The target was the POU-specific domain of human pituitary-specific positive transcription factor 1. Its site comprised a largely polar patch of helices and loops.

Target sequence: MDSPEIRELEKFANEFKVRRIKLGYTQTNVGEALAAVHGSEFSQTTICRFENLQLSFKNACKLKAILSKWLEEAE

Starting design, a 73-residue minibinder: SEETVKKIKKIIKIILKELVKEYKKNRSNESDQDMIPRFDKFIMMLFPLFIEDDDEFKLDAFIEKEAKKLLNQ

In silico complex, binder last:
């Protein structure tokens, strides 16, 4: 199923990866930053699975919102 | 549920012990940081119907924590 939400998620995941690397942050850096604010369930694995579109749709959308805010604050 | 998550975690520990054992036996240029998400992917693919969305992040974190522990032994 190719919904607009899925396409937006794919686009954001690719853009996030590029932007994270340009800002000099590793997946571990981002995972640790999220763990400090949102809870210890967040880690490098969280970011890796998000960037590779391996999370459930519900959780990918939740993380997209969190990471979008994180990017705004990091820039 | 919490009871279901506890049972899944016990199974995950067993699987991780074997995955780490094989990884250590066949280590090459791969780093622990690269391998941990691969262990997670394998495990999460085995149990898609048993893992609730609300438990996904918790299980990801658990797998990473346990894999790091086993890799440091």
């Amino acid at each position: 199923m190719d919904s607009p939400e899925i396409r937006e998620l794919e686009k954001f995941a690719n853009e996030f990866k590029v932007r994270r690397i340009k800002l000099g942050y590793t997946q571990t850096n981002v995972g640790e930053a999220l763990a400090a604010v949102h809870g210890s369930e967040f880690s490098q694995t969280t970011i890796c699975r998000f960037e590779n579109l391996q999370l459930s749709f519900k959780n990918a959308c939740k993380l997209k919102a969190i990471l979008s805010k994180w990017l705004e604050e990091a820039e | 549920s919490e009871e279901t998550v506890k049972k899944i975690k016990k199974i995950i520990k067993i699987i991780l012990k074997e995955l780490v054992k094989e990884y250590k036996k066949n280590r090459s240029n791969e780093s622990d940081q690269d391998m941990i998400p691969r262990f997670d992917k394998f495990i999460m693919m085995l149990f898609p119907l048993f893992i609730e969305d609300d438990d996904e992040f918790k299980l990801d974190a658990f797998i990473e924590k346990e894999a790091k522990k086993l890799l440091n032994q």

At the outset, binder helix 2 lay against target Gln44, Thr45, Cys48 and Arg49. Helix 3 presented acidic side chains to target Ser43, Thr45, Arg49, Ser56, Lys58 and Asn59, and set Phe57 against target Phe42 and Leu55. Residues belong to the binder unless marked as the target's.

Every structure and binding outcome described here was computed rather than measured. Each step was made from, and compared with, the best design so far, called the parent sequence.

## Step 1

Tryptophan in place of Gln33, glutamate in place of Phe50 and isoleucine in place of Lys58 left computed binding about level, so none was kept. Trp33 only brushed target Thr28 and Gln44, without the earlier backbone hydrogen bond to the latter. Loop position 50 made no lasting contact, and position 58 remained peripheral.

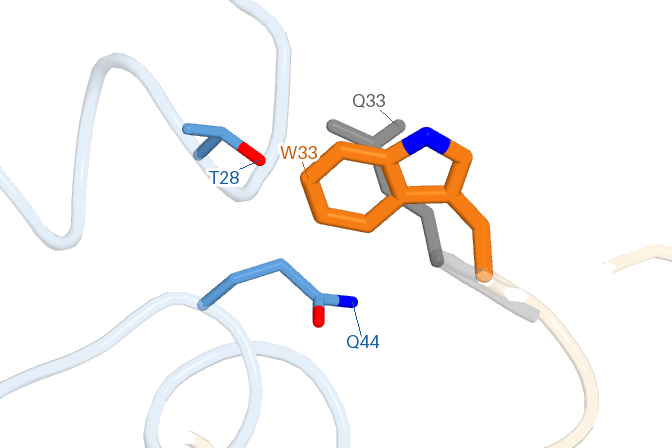
Tryptophan (orange) in place of Gln33 (gray), with target Thr28 and Gln44 (blue). In every panel, a dashed line is a polar contact in that particular model; a bond that most other predictions lack is treated as absent in the text.

## Step 2

Phenylalanine in place of Gln33, arginine in place of Met44 and leucine in place of Phe57 were predicted to boost binding, and all entered the parent sequence. Phe33 kept the backbone hydrogen bond to target Gln44. Arg44 lay against target Arg49 despite their like charges, while the smaller Leu57 retained target Glu41, Phe42 and Asn59 but lost target Thr46 and Leu55. These contacts did not explain the gain.

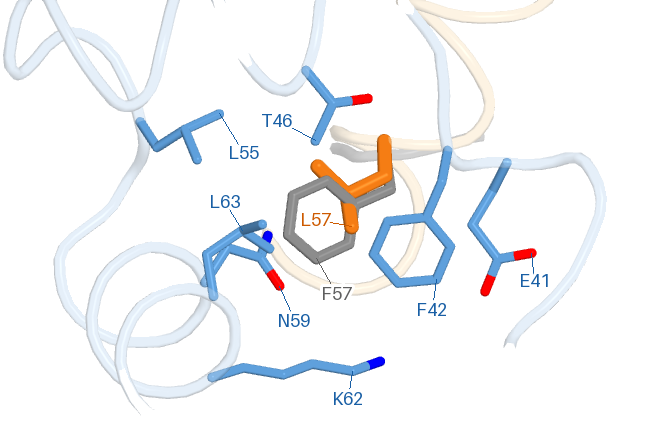
Leucine in place of Phe57, with target Glu41, Phe42, Leu55 and Asn59.

## Step 3

With proline in place of Lys17 and glutamate in place of both Phe42 and Asp54, computed binding went up slightly, and the substitutions were carried forward. None of the new residues steadily touched the target, and position 54 lost its salt bridge to target Lys58. Glu64 gained a hydrogen bond to the backbone of target Gln44, but the cause of the improvement remained unclear.

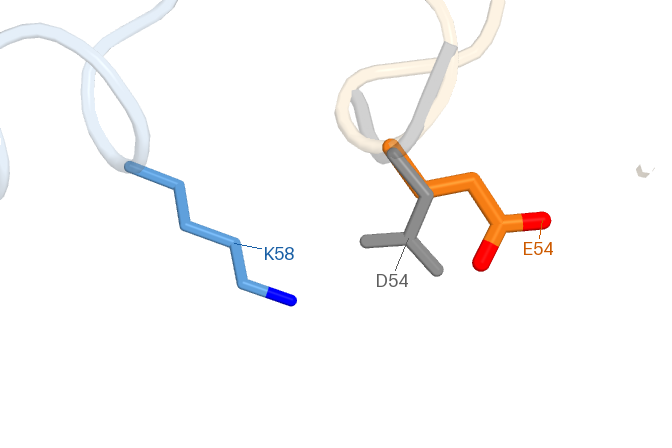
Glutamate in place of Asp54, with target Lys58.

## Step 4

Glutamine in place of both Pro37 and Asp40, with tyrosine in place of Arg44, underperformed badly in silico. These helix 2 positions had rested on target Cys48, Thr45 and Arg49, respectively. The variant could not be placed reliably, perhaps because so much of that helical face changed at once.

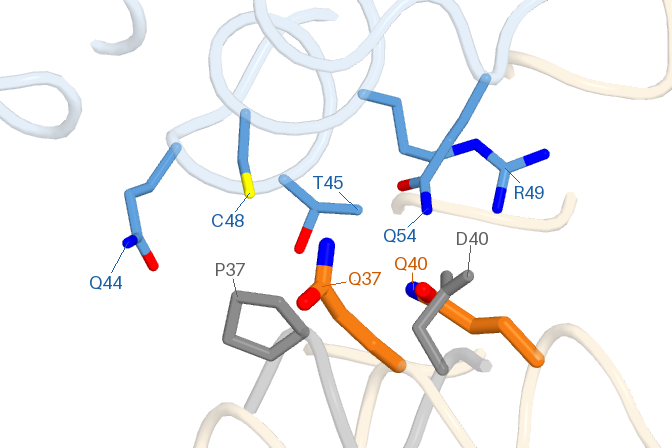
Glutamine in place of Pro37 and Asp40, with target Thr45, Cys48 and Arg49.

## Step 5

Alanine in place of Ile36 and tyrosine in place of Asp40 were predicted to diminish binding. Position 36 stayed marginal. Tyr40 kept contact with target Thr45 and hydrogen-bonded to target Arg49, which no longer packed against Arg44. The bulky ring may have disturbed that neighborhood more than the added contacts repaid.

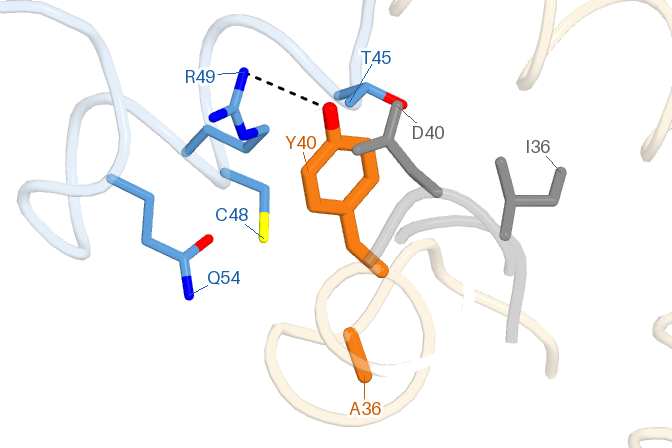
Tyrosine in place of Asp40 and alanine in place of Ile36, with target Thr45, Cys48 and Arg49.

## Step 6

Phenylalanine in place of Pro37, tyrosine in place of Arg44 and isoleucine in place of Leu57 sent computed binding sharply down. The original residues had touched target Cys48, Arg49 and Phe42, respectively. No dependable complex emerged, so the effects of aromatic bulk and altered branching could not be traced.

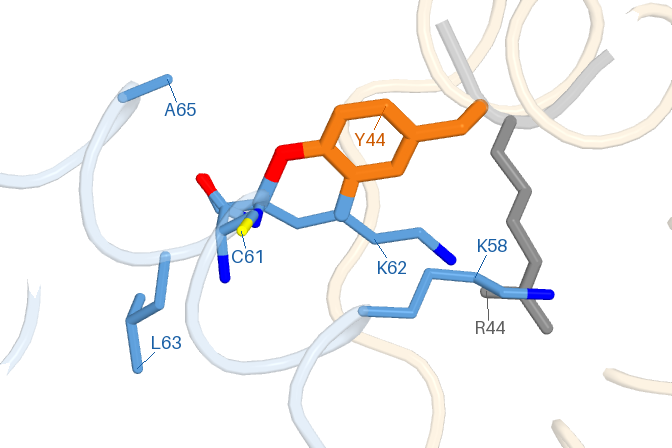
Tyrosine in place of Arg44, with the parent overlaid on the variant's pose near target Lys58 and Lys62.

## Step 7

Asparagine in place of Asp40, lysine in place of Arg44 and isoleucine in place of Lys58 greatly underperformed in silico, leaving the binding mode uncertain. The first two substitutions looked mild, but they removed a negative charge and a flat guanidinium group near target Thr45 and Arg49. Either might have mattered.

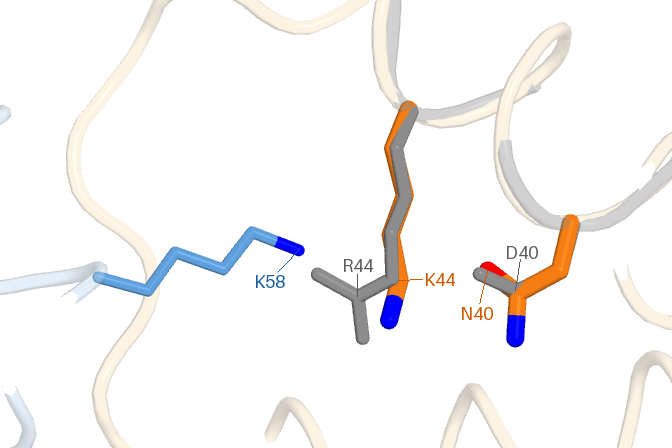
Lysine in place of Arg44 and asparagine in place of Asp40, with the parent overlaid near target Lys58.

## Step 8

Methionine in place of Arg44 and phenylalanine in place of Leu57 restored two starting residues, and computed binding went far down. Phe57 regained target Thr46 and Leu55, but Met44 only grazed target Arg49. Asp53 and Glu64 lost hydrogen bonds to target Ser56 and Ser43, respectively, suggesting a poorer seat for helix 3.

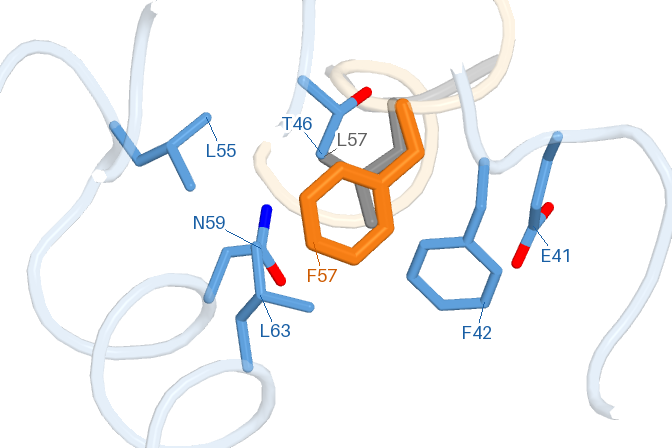
Phenylalanine in place of Leu57, with target Phe42, Thr46 and Leu55.

## Step 9

Leucine in place of Phe33, tryptophan in place of Pro37 and valine in place of Lys58 were predicted to diminish binding. Leu33 settled against target Gln44, Trp37 reached beyond target Cys48 to target Gln27 and Gln44, and Val58 stayed peripheral. Possibly offsetting those additions, Asp40 left target Thr45 and Asp53 lost its hydrogen bond to target Ser56.

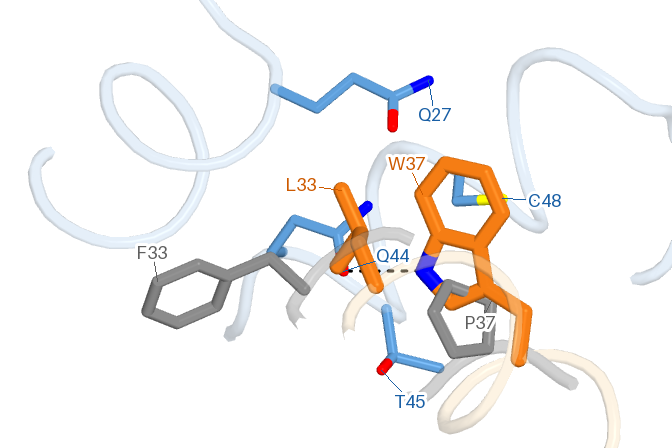
Tryptophan in place of Pro37 and leucine in place of Phe33, with target Gln27, Gln44 and Cys48.

## Step 10

A variant with serine in place of Met45, phenylalanine in place of Leu57 and isoleucine in place of Lys58 underperformed in silico. Ser45 made no lasting contact, Phe57 again spread more widely, and Ile58 leaned on target Glu41. Glu64 lost its hold on target Gln44, so extra packing again coincided with a polar loss.

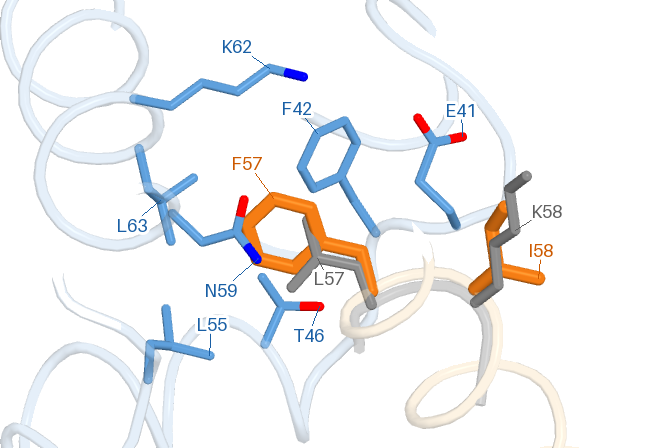
Phenylalanine in place of Leu57 and isoleucine in place of Lys58, with target Glu41, Phe42 and Leu55.

## Step 11

With glutamine in place of Glu56 and threonine in place of Glu64, computed binding went down steeply, and no trustworthy pose remained. Glu56 had formed a salt bridge with target Arg49 and hydrogen bonds with target Ser56 and Asn59, while Glu64 had hydrogen-bonded along target Ser43 to Thr45. Removing both carboxylates probably unfastened helix 3.

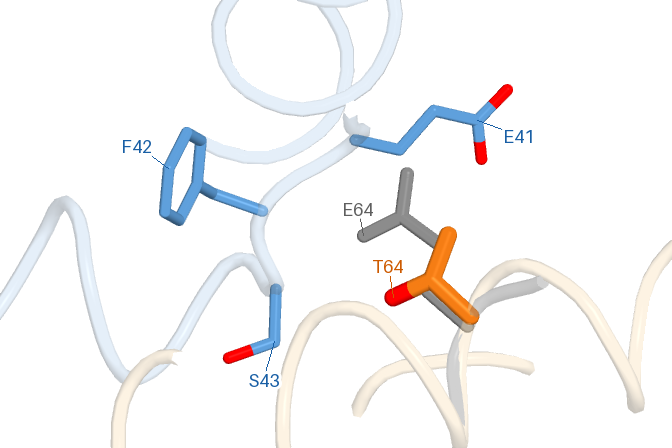
Threonine in place of Glu64, with the parent overlaid near target Glu41, Phe42 and Ser43.

## Step 12

Tyrosine in place of Pro37, glutamate in place of Arg44 and serine in place of Glu64 were predicted to diminish binding severely. Although glutamate could in principle pair with target Arg49, the binder's placement became unreliable. Serine was probably too short to reproduce the Glu64 hydrogen bonds, and tyrosine may have crowded target Cys48.

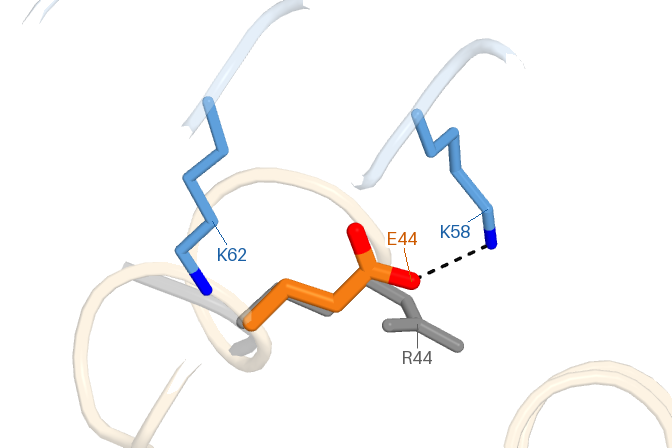
Glutamate in place of Arg44, with the parent overlaid near target Lys58 and Lys62.

## Step 13

Leucine in place of Phe33, asparagine in place of Glu56 and tyrosine in place of Ala61 underperformed heavily in silico, yielding no credible complex. Asparagine lacked the charge and reach that had served target Arg49, and tyrosine may not have fitted where alanine had met target Glu41.

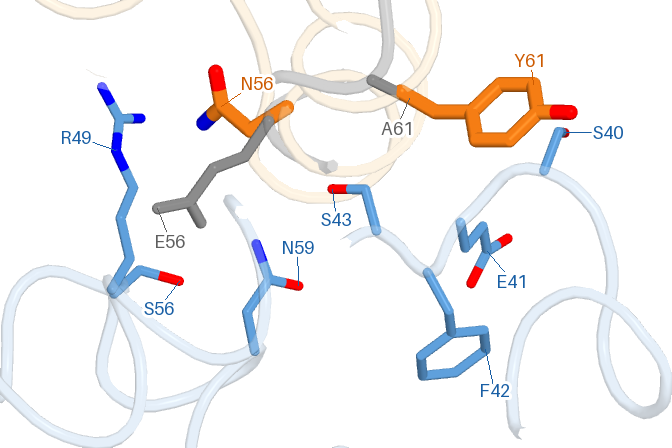
Asparagine in place of Glu56 and tyrosine in place of Ala61, with target Glu41, Arg49 and Ser56.

## Step 14

Threonine in place of Ser31, aspartate in place of Glu54 and phenylalanine in place of Leu57 brought computed binding down. Loop residue Thr31 made no steady contact, Asp54 recovered its salt bridge to target Lys58, and Phe57 regained its broader footprint. Glu64, however, lost its hydrogen bond to target Ser43, adding to the suspicion that the ring unsettled helix 3.

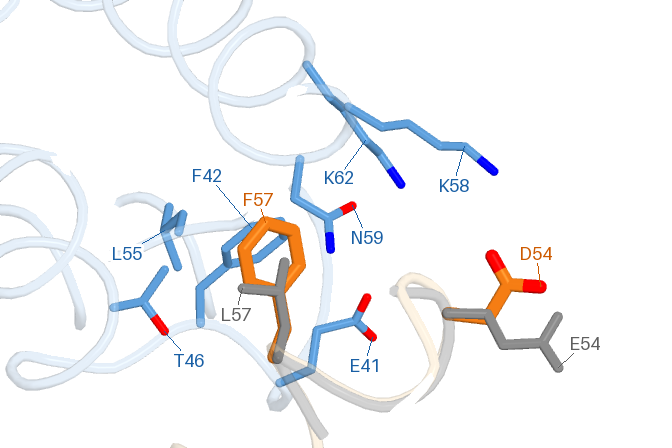
Phenylalanine in place of Leu57 and aspartate in place of Glu54, with target Phe42, Leu55 and Lys58.

## Step 15

Serine in place of Ile36 and arginine in place of Asp60 were predicted to diminish binding drastically, and the pose became doubtful. Ile36 had hardly reached the target, whereas Asp60 had formed a salt bridge with target Arg49, making the charge reversal the likelier cause.

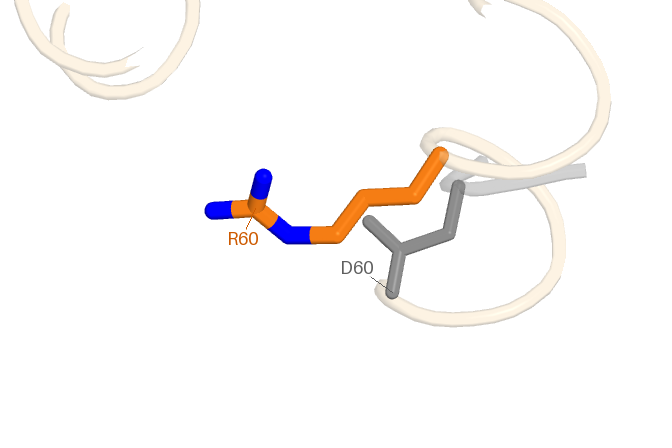
Arginine in place of Asp60, with the parent overlaid on the variant's pose.

## Step 16

With serine in place of both Asp40 and Glu56, and glutamate in place of Arg44, computed binding went down. Glu44 formed a salt bridge with target Arg49, but the short serines scarcely reached the target. The new ion pair apparently could not compensate for losses that included the Glu56 network.

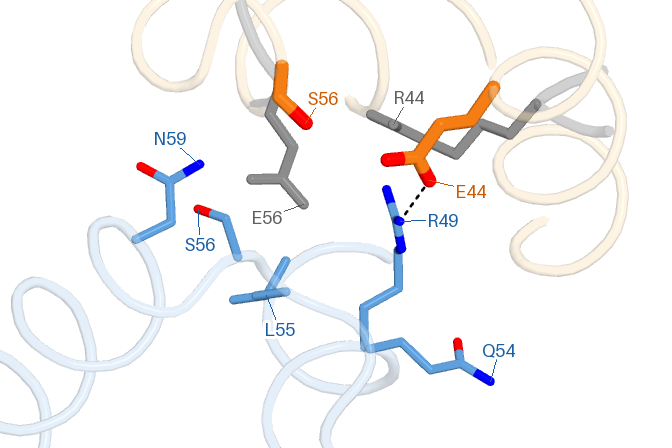
Serine in place of Glu56 and glutamate in place of Arg44, with target Arg49, Ser56 and Asn59.

## Step 17

Methionine in place of Phe33, aspartate in place of Arg44 and glutamine in place of Asp60 underperformed by a wide margin in silico, with no reliable docking. Neutral glutamine could not preserve the salt bridge to target Arg49, and an acid on helix 2 again seemed a poor replacement for one on helix 3.

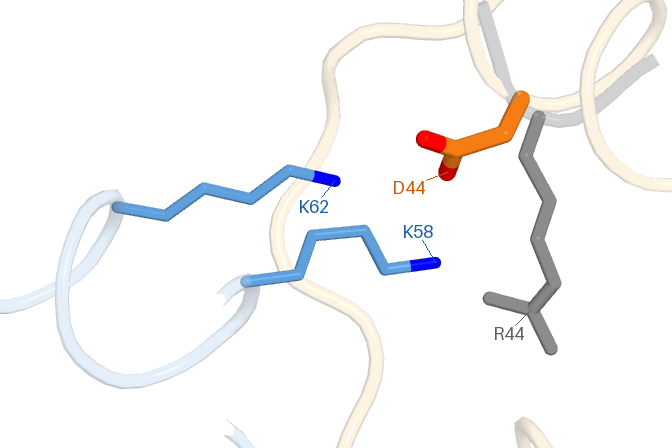
Aspartate in place of Arg44, with the parent overlaid near target Lys58 and Lys62.

## Step 18

Glutamate in place of Asp40, tryptophan in place of Arg44 and aspartate in place of Leu57 drove computed binding far down and left the interface undefined. Aspartate probably suited neither the nonpolar target Phe42 nor the acidic target Glu41, both previously touched by leucine, though the larger helix 2 residues could also have contributed.

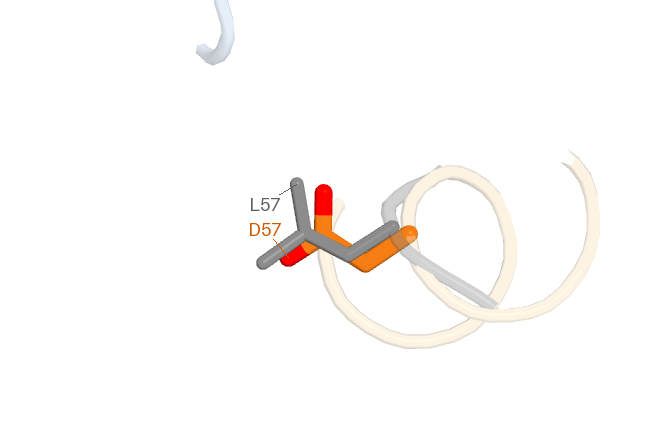
Aspartate in place of Leu57, with the parent overlaid on the variant's pose.

## Step 19

Leucine in place of Pro37 and isoleucine in place of Lys58 were predicted to boost binding greatly, and both were kept. Leu37 maintained the contact with target Cys48, while Phe33, previously just skimming target Gln44, now nestled against target Gln44, Thr45 and Cys48. Ile58 still only grazed target Glu41. Exchanging proline for helix-friendly leucine plausibly seated helix 2 better, although neither substitution was tested alone.

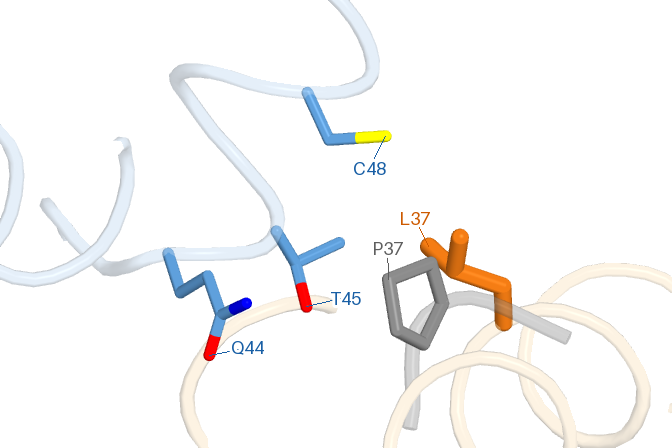
Leucine in place of Pro37, with target Gln44, Thr45 and Cys48.

## What the predictions favored

The best design combined steps 2, 3 and 19. It far outperformed the starting design in silico and had a confidently predicted interface.

Final sequence: SEETVKKIKKIIKIILPELVKEYKKNRSNESDFDMILRFDKEIRMLFPLFIEDEDELILDAFIEKEAKKLLNQ

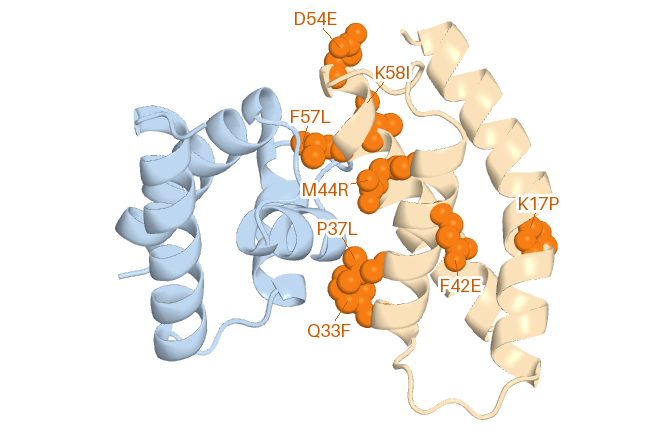
The final complex, with the target pale blue, the binder pale orange and side chains that differ from the start as orange spheres.

The predictions favored an acidic face on helix 3: Glu56 and Asp60 paired with target Arg49, Asp53 and Glu56 hydrogen-bonded to target Ser56 and Asn59, and Glu64 to target Ser43 and Thr45. Among them sat the moderately sized, nonpolar Leu57 against target Phe42 and Leu55, and the small Ala61 against target Glu41. On helix 2, they favored hydrophobic Phe33 and Leu37 around target Cys48, and retained Arg44 beside target Arg49 despite the like charge.

They argued against shortening or neutralizing the acids at 56 and 64, removing or reversing the charge at 60, placing aromatic rings at 37 or 57, and replacing Asp40 or Arg44. Because substitutions always came in groups, these preferences remained inferences. Added contacts often accompanied lower computed binding when the hydrogen bonds of helix 3 were disturbed.